A leucine in a loop of the target lies among several hydrophobic side chains of a 125-residue nanobody (VHH). The target is the uncharacterized protein pXO2-32/BXB0031/GBAA_pXO2_0031 of Bacillus anthracis.

Target sequence: CGGSSVPYKKDDTYKDSKDNFITITAENEWRVKGSQNSEANYKVESTEYKGDSHSVVAISVKEKINGSDPLLVVNDYHYYILSPRENGFSLTPIGTSHPNSAQWKEFQEGFKGANDKEEFLKKEVANVNKQNIFKKTN

Starting nanobody: EVQLLESGGGEVQPGGSLRLSCAASGFTFSRYVMSWYRQAPGKQREWVSTIFPDGRTNYAESVKGRFTISRDNAKNTLYLQMSSLRAEDTAVYYCAKLDIREIILGIYEIAGIYWGQGTLVTVKP

The predicted pose of the binder on its target:
């Protein structure tokens, strides 16, 4: 139940403190609207890097919604530790979020070597000062 | 002091090609997101293309398939290879250094932009 990803209902909407909005549009798809007039549909895929309640998801831009965004790269993958929170969840980035990054490869090696996968994930979350905490709005 | 010096502009026939260069100094070039913008007479400056330090690229829809952005970190130089040029590509082209901040899910915020002097590209009618 809590080992692969946080289950979310279609049409649930979440907001962080920076006015980024996530609407769940399908089990593996989010509509994300940022405060800087960017909006895109994202794929959210489970990975093998899971603990009891924390898990790593691969998030990529599926398509842009509202015009050109110089910085939004379609099909770019980002890895996050998805963590349950009261009335929501948080996303903790793993390194620079590029699939071939040294930080991602280092994470993979550390996870494979850890005896307690959940504790490893919790420690990785604790080491990151910047997280996006999403609270349900509906 | 950040300096960006564009070159390679000129006149070209429709369907022709040009290669723009931007010599960069005053910062660690290989660490920064770089972009090309352009401004046609009487119009707002518009984004053309972006290249990230790791080589990822993005293009405005109007130039996809015709323009290629690239960088040479050893020479601190940004390039824009333009082909299949059209009259609507006539503009002053600007090299830009972007200070960015990643905030969530591949969503970035521009914290600052440093502009070059520009180089004029004219596509003959």
């Amino acid at each position: 139940c809590g080992g692969s990803s946080v289950p979310y209902k279609k049409d649930d909407t979440y907001k962080d403190s920076k006015d980024n909005f996530i609407t769940i549009t399908a089990e593996n798809e989010w509509r994300v609207k940022g405060s800087q007039n960017s909006e895109a549909n994202y794929k959210v895929e489970s990975t093998e890097y899971k603990g009891d309640s924390h898990s790593v998801v691969a998030i990529s831009v599926k398509e842009k919604i509202n015009g050109s965004d110089p910085l939004l790269v379609v099909n770019d993958y980002h890895y996050y530790i998805l963590s349950p929170r009261e009335n929501g969840f948080s996303l903790t980035p793993i390194g620079t979020s590029h699939p071939n990054s040294a930080q991602w490869k280092e994470f993979q090696e550390g996870f494979k070597g850890a005896n307690d996968k959940e504790e490893f994930l919790k420690k990785e979350v604790a080491n990151v000062n910047k997280q996006n905490i999403f609270k349900k709005t509906n | 002091e950040v300096q960006l010096l564009e070159s390679g502009g000129g006149e070209v026939q429709p369907g022709g090609s040009l290669r723009l260069s931007c010599a960069a100094s005053g910062f660690t070039f290989s660490r920064y997101v770089m972009s090309w913008y352009r401004q046609a007479p009487g119009k707002q400056r518009e984004w053309v293309s972006t290249i990230f330090p790791d080589g990822r690229t993005n293009y405005a829809e109007s130039v996809k398939g015709r323009f290629t952005i690239s960088r040479d970190n050893a020479k601190n130089t940004l390039y824009l290879q333009m082909s299949s040029l059209r009259a609507e590509d006539t503009a002053v082209y600007y090299c830009a250094k972007l200070d960015i901040r990643e905030i969530i899910l591949g969503i970035y915020e521009i914290a600052g932009i440093y502009w070059g002097q520009g180089t004029l590209v004219t596509v003959k009618p």

All structures and binding effects here are computed, not measured, and may be mistaken. Numbering runs sequentially along each chain and follows no antibody scheme.

The leucine is target Leu71, and binder Phe52, Ile100 and Ile110 rest against it. Binder Thr50 and Asn58 of CDR2 hydrogen-bond to the backbone of its loop, while Ile104 and Leu105 of CDR3 reach the strands around target Leu91. Each design edits the template, meaning the best nanobody so far.

Predicted binding after p.Ile100Val is slightly weaker, and the template stays. Ile100 in CDR3 leans on target Leu71, and valine is shorter by a methylene group. The edited binder cannot be placed reliably, so the fate of that contact is unknown.

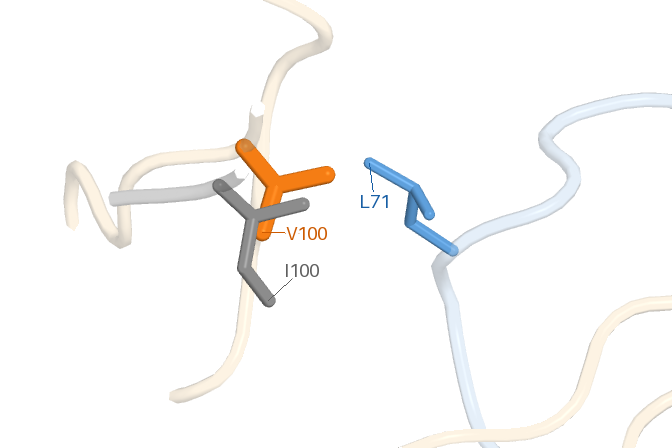
The edit p.Ile100Val beside target Leu71, with the old side chain gray, the new one orange and the target blue. In every panel, a dashed line is a polar contact in that particular model; the discussion ignores those that don't recur across predictions.

In this binder, p.Val33Leu+p.Thr50Tyr is predicted to leave binding about the same, and neither edit is kept. Val33 in CDR1 grazes target Leu71, while Thr50 hydrogen-bonds to the backbone of target Pro70. Both replacements are larger, but the resulting arrangement is uncertain, so the tie is weak evidence that they fit.

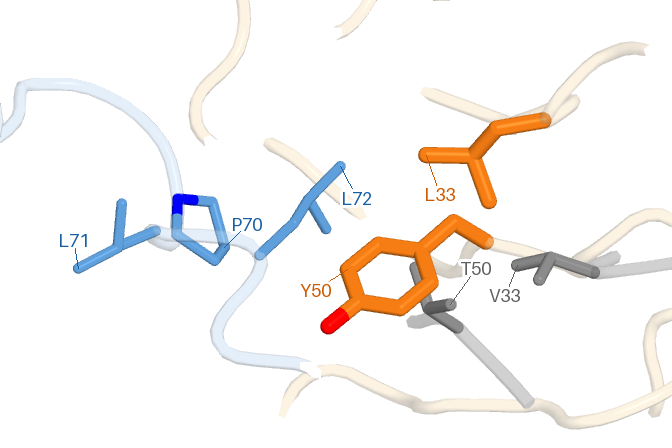
The edits p.Val33Leu+p.Thr50Tyr with target Pro70, Leu71 and Leu72.

For p.Thr57Leu, the computed verdict is neutral, and the template is unchanged. Either side chain at this CDR2 position only brushes target Val73. Elsewhere, binder Asp54 and Arg56 gain hydrogen bonds to target His98 and binder Ile104 loses target Asn132, with no evident net benefit.

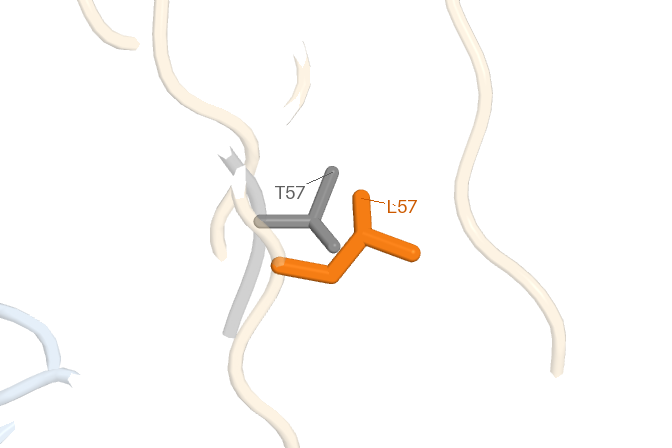
The edit p.Thr57Leu, with no target residue near enough to draw.

With p.Glu102Tyr+p.Ile103Leu, modelled binding improves greatly, and this design becomes the template. Glu102 in CDR3 has no steady partner, whereas tyrosine hydrogen-bonds to target Tyr80. Position 103 gives up a backbone hydrogen bond to target Asn132, and its leucine only skims target Lys18, Ser35 and Asn132. Binder Asn58 also gains a bond to the backbone of target Pro70. An uncharged ring with a far-reaching hydroxyl plausibly suits this aromatic neighbourhood better than a carboxylate, but the edits arrive together and neither can be credited alone.

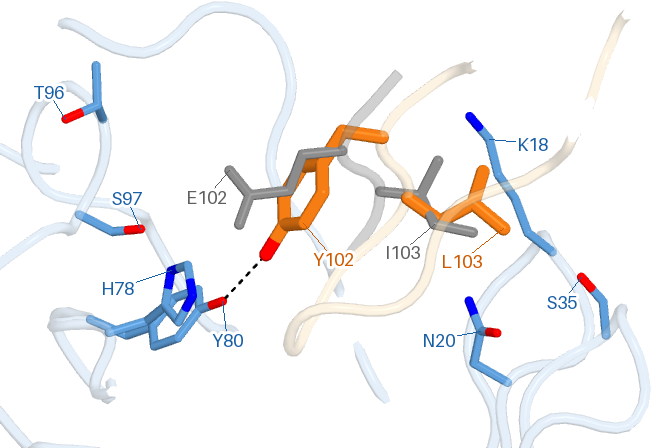
The edits p.Glu102Tyr+p.Ile103Leu among target residues including Lys18, Ser35, His78 and Tyr80.

The predicted effect of p.Tyr108Phe is strongly unfavorable, so tyrosine stays. This CDR3 ring lies against target Leu71, and without its hydroxyl it also meets target Leu72. However, framework Trp47 of the binder loses target Ser68 and Asp69, and binder Asn58 loses its bond to the Asp69 backbone. The hydroxyl may help seat the binder on this loop, although it shows no hydrogen bond to the target.

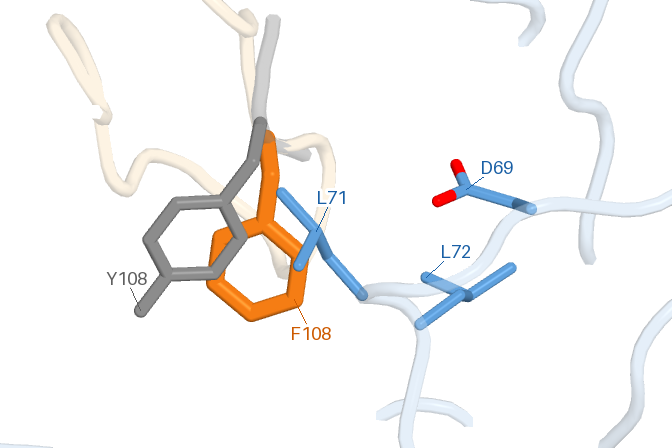
The edit p.Tyr108Phe with target Asp69, Leu71 and Leu72.

Edited by p.Ile104Leu+p.Leu105Asp, the nanobody is expected to bind far less strongly, and the pair is dropped. In the template, Ile104 touches target Asn20, Tyr80 and Asn132. Leu105 nestles among target Val32, Tyr42, Ile59, Tyr80 and Leu91, with its backbone hydrogen-bonded to both tyrosines. No dependable complex emerges after the edits. Burying a carboxylate in this hydrophobic patch would cost it its water and is the likely problem, though the edit at 104 may contribute.

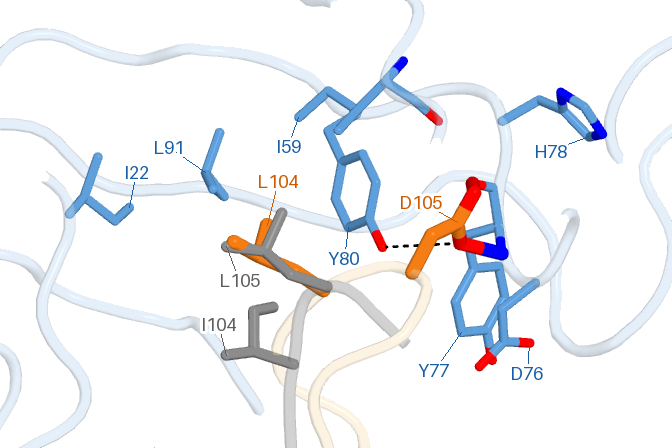
The edits p.Ile104Leu+p.Leu105Asp with target residues including Ile22, Ile59, Tyr80 and Leu91.

Computed binding after p.Thr57Ile is slightly stronger, and the edit joins the template. Isoleucine keeps the beta branching of threonine and replaces its hydroxyl with hydrocarbon. Both make only glancing contact with target Val73, so the contacts do not explain the small gain.

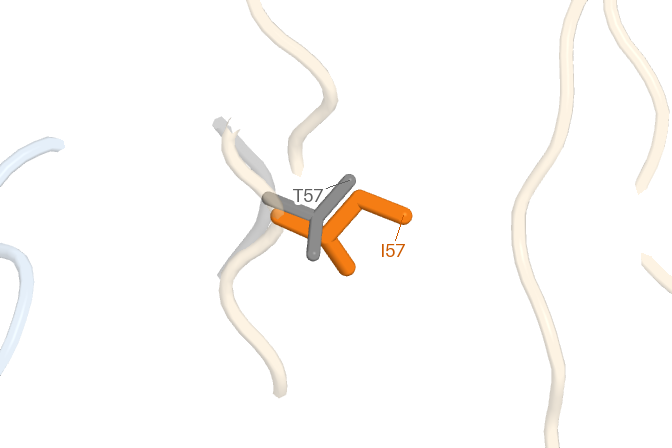
The edit p.Thr57Ile, with no target residue within drawing range.

In this binder, p.Ile107Leu reduces predicted binding and is set aside. Ile107 in CDR3 rests on target Ser38, while leucine turns to target Val32 and Tyr42. Binder Ile104 shifts from target Tyr80 and Leu91 toward Asn20, and binder Asn58 loses its bond to the backbone of target Pro70. The new contacts may not repay these losses.

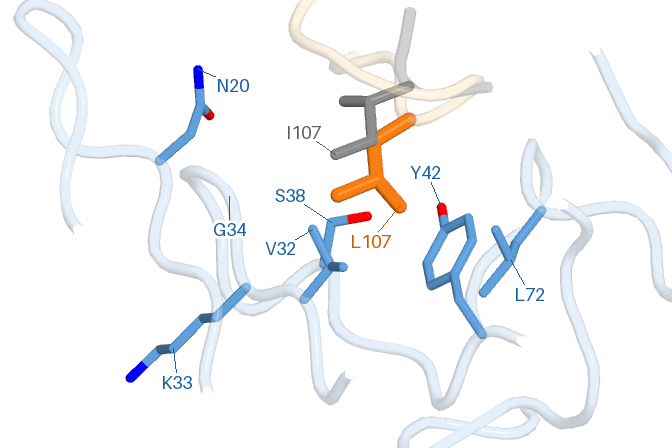
The edit p.Ile107Leu with target residues including Val32, Ser38 and Tyr42.

For p.Arg31Asn, the modelled verdict is strongly unfavorable, and arginine remains. Neither residue at this CDR1 position holds a steady contact with the target. Binder Ile104 again leaves target Tyr80 and Leu91, and binder Trp47 loses target Asp69, while other contacts form along CDR3. Any effect appears indirect, and the contacts do not account for its size.

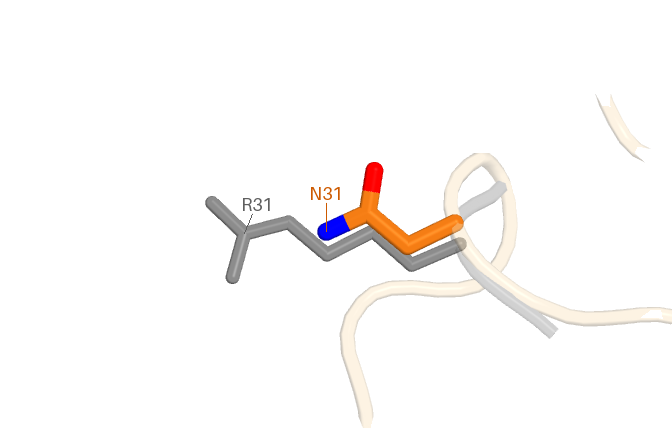
The edit p.Arg31Asn, with no target residue close enough to appear.

With p.Ile107Phe, predicted binding deteriorates relative to the template, which keeps isoleucine. The ring retains target Ser38 and adds Val32, Gly34, Tyr42 and Leu72. Yet binder Ile104 loses target Tyr80 and Leu91, and binder Trp47 loses target Asp69. The larger side chain seems to win its contacts at the expense of others.

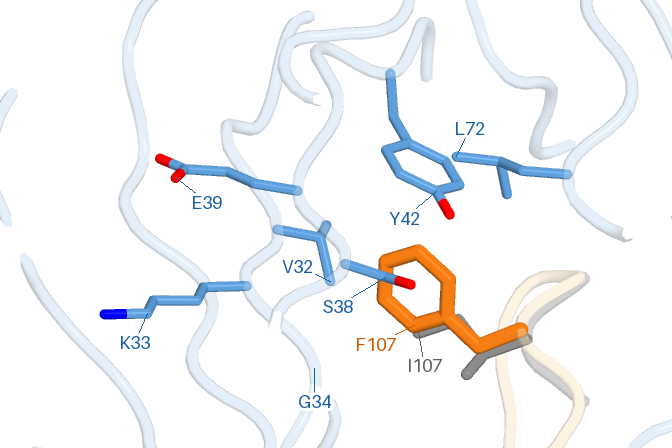
The edit p.Ile107Phe with target residues including Val32, Gly34, Ser38, Tyr42 and Leu72.

The computed effect of p.Asn58Leu is a large loss of binding, and the edit is discarded. Asn58 hydrogen-bonds to target Lys64 and to the backbone of target Asp69, Pro70 and Leu72. An amide can both donate and accept such bonds, whereas the similarly sized leucine side chain can do neither. That probably explains the loss, although the new design has no reliable placement to inspect.

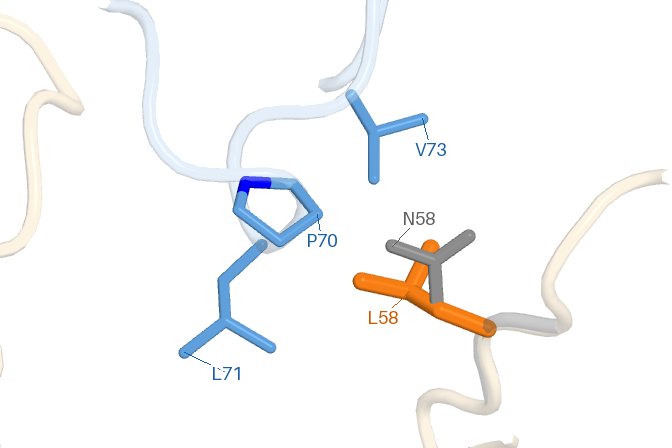
The edit p.Asn58Leu with target Pro70, Leu71 and Val73, the old binder laid onto the new pose.

Edited by p.Ile104Val, the nanobody is expected to bind about as strongly, and the template stands. Valine keeps target Leu91 and Asn132 and exchanges Tyr80 for Phe134. Among other shifts, binder Leu105 gains target Ile22 and binder Asn58 loses target Lys64. A smaller branched hydrocarbon appears adequate here.

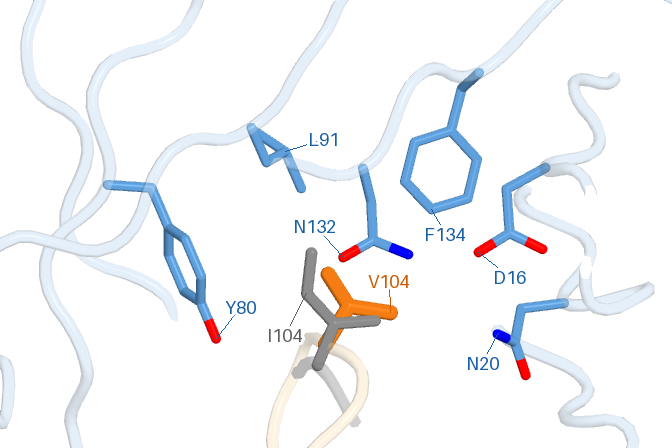
The edit p.Ile104Val with target residues including Tyr80, Leu91, Asn132 and Phe134.

Predicted binding after p.Ile100Val, made on the present template, is stronger, and the edit is carried forward. Valine preserves the contact with target Leu71. The backbone of binder Ile110 gains a hydrogen bond to target Gln36, while binder Arg56 loses its packing against target Asp76. The same edit is slightly unfavorable in the starting nanobody, which suggests that its value depends on the surrounding sequence, perhaps the altered CDR3.

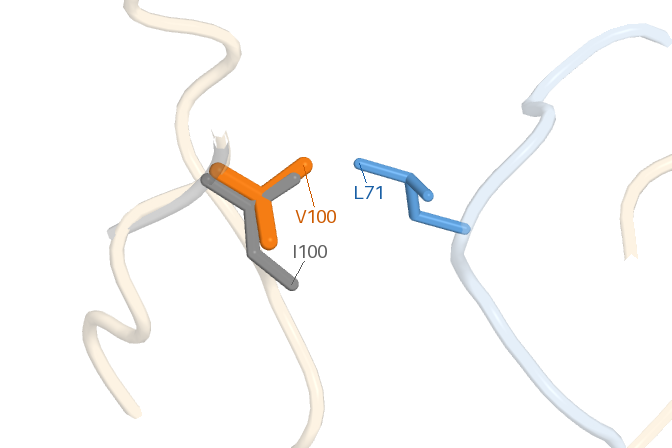
The edit p.Ile100Val beside target Leu71.

In this updated binder, p.Ile107Leu makes little difference to modelled binding and is not adopted. Leucine trades target Ser38 for Asn20 and Leu72, and binder Asn58 again loses its bond to target Pro70. This time binder Ile104 keeps its partners, which may be why the earlier penalty is absent.

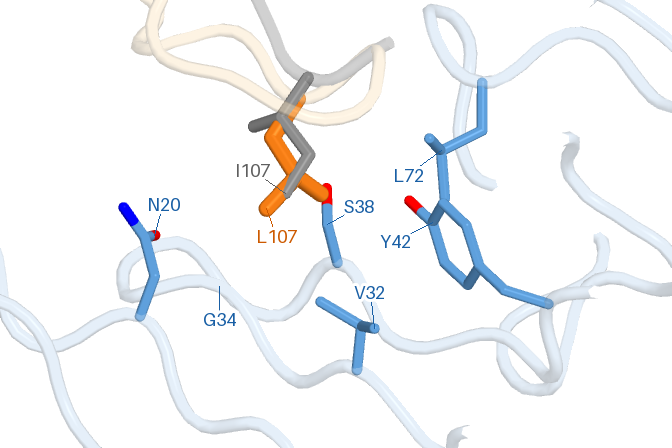
The edit p.Ile107Leu with target residues including Asn20, Ser38 and Leu72.

For p.Tyr102Glu+p.Gly112Pro, the predicted verdict is strongly unfavorable, and both edits are dropped. Tyr102 lies against target His78 and hydrogen-bonds to target Tyr80, while Gly112, late in CDR3, has no steady partner. The edited complex is too uncertain to read. Glutamate removes the ring and proline restricts a flexible backbone, so either or both could be responsible.

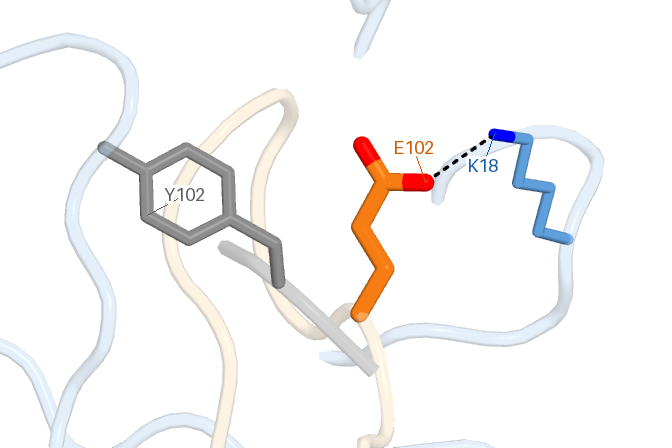
The edit p.Tyr102Glu with target Lys18, the old binder laid onto the new pose.

With p.Ala111Leu, computed binding improves, and the design becomes the template. Neither alanine nor leucine at this CDR3 position touches the target steadily, so the contacts offer no explanation. The larger side chain might support the loop from within the nanobody, but that is conjecture.

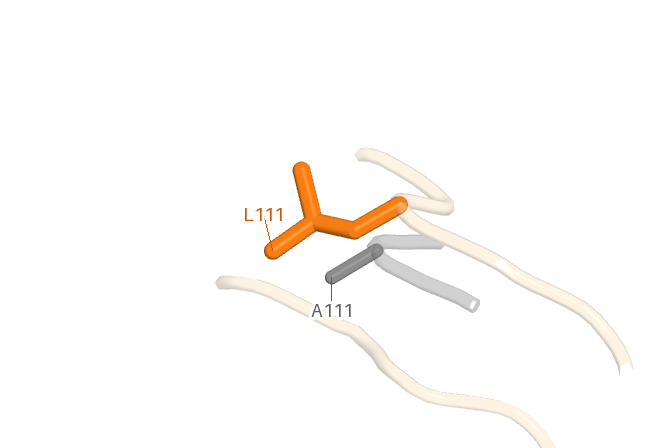
The edit p.Ala111Leu, with no target residue near enough to show.

The predicted effect of p.Ile104Gln is unfavorable, and isoleucine stays. Glutamine still lies against target Tyr80 and Asn132, and adds hydrogen bonds to Asn132 and the backbone of target Leu91. It gives up packing against Leu91, however, and binder Leu105 loses target Val32. The new bonds may merely replace those the amide makes with water, leaving the hydrophobic loss unpaid.

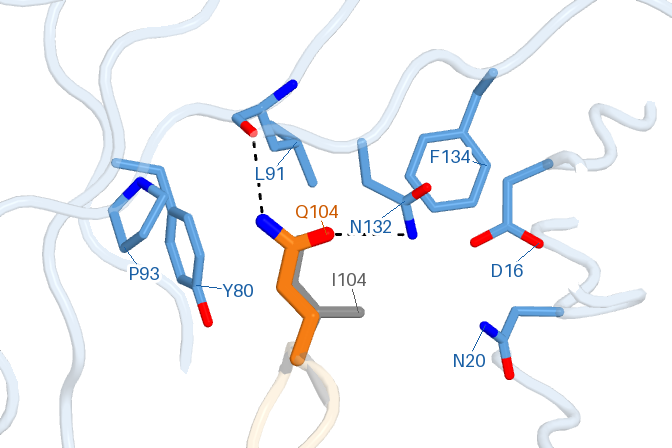
The edit p.Ile104Gln with target residues including Tyr80, Leu91 and Asn132.

The best design overall carries p.Thr57Ile+p.Ile100Val+p.Glu102Tyr+p.Ile103Leu+p.Ala111Leu. It is predicted to bind far better than the starting nanobody, and its interface is modelled with confidence.

Final nanobody: EVQLLESGGGEVQPGGSLRLSCAASGFTFSRYVMSWYRQAPGKQREWVSTIFPDGRINYAESVKGRFTISRDNAKNTLYLQMSSLRAEDTAVYYCAKLDVRYLILGIYEILGIYWGQGTLVTVKP

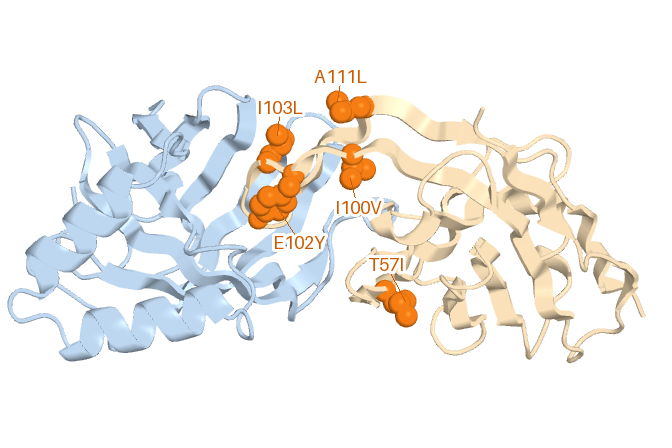
The whole final complex, with the target pale blue, the binder pale orange and side chains that differ from the start as orange spheres.

The predictions favor a binder that holds both the Leu71 loop and the neighbouring strands of the target. At the loop, binder Phe52, Leu98, Val100, Tyr108 and Ile110 surround the leucine with aromatic and aliphatic surface, and Trp47 covers target Ser68 to Pro70. Small polar side chains, binder Thr50 and Asn58, bond to the loop's backbone, and Arg56 forms a salt bridge with target Asp76. On the strands, the models favor leucine at binder position 105 for the hydrophobic patch, isoleucine or valine at 104, and tyrosine at 102, accompanied by Leu103, to reach target Tyr80. They also prefer binder Arg31, Leu111 and, slightly, Ile57, despite little or no target contact.

The predictions argue against removing the amide at binder position 58 or the hydroxyl at 108, and against glutamine at 104 or a bulky ring at 107. Aspartate at 105, glutamate at 102 and proline at 112 are suspect, though each is judged only within a pair of edits. Added contacts at one position bring no predicted benefit when they displace binder Ile104 from its hydrophobic partners.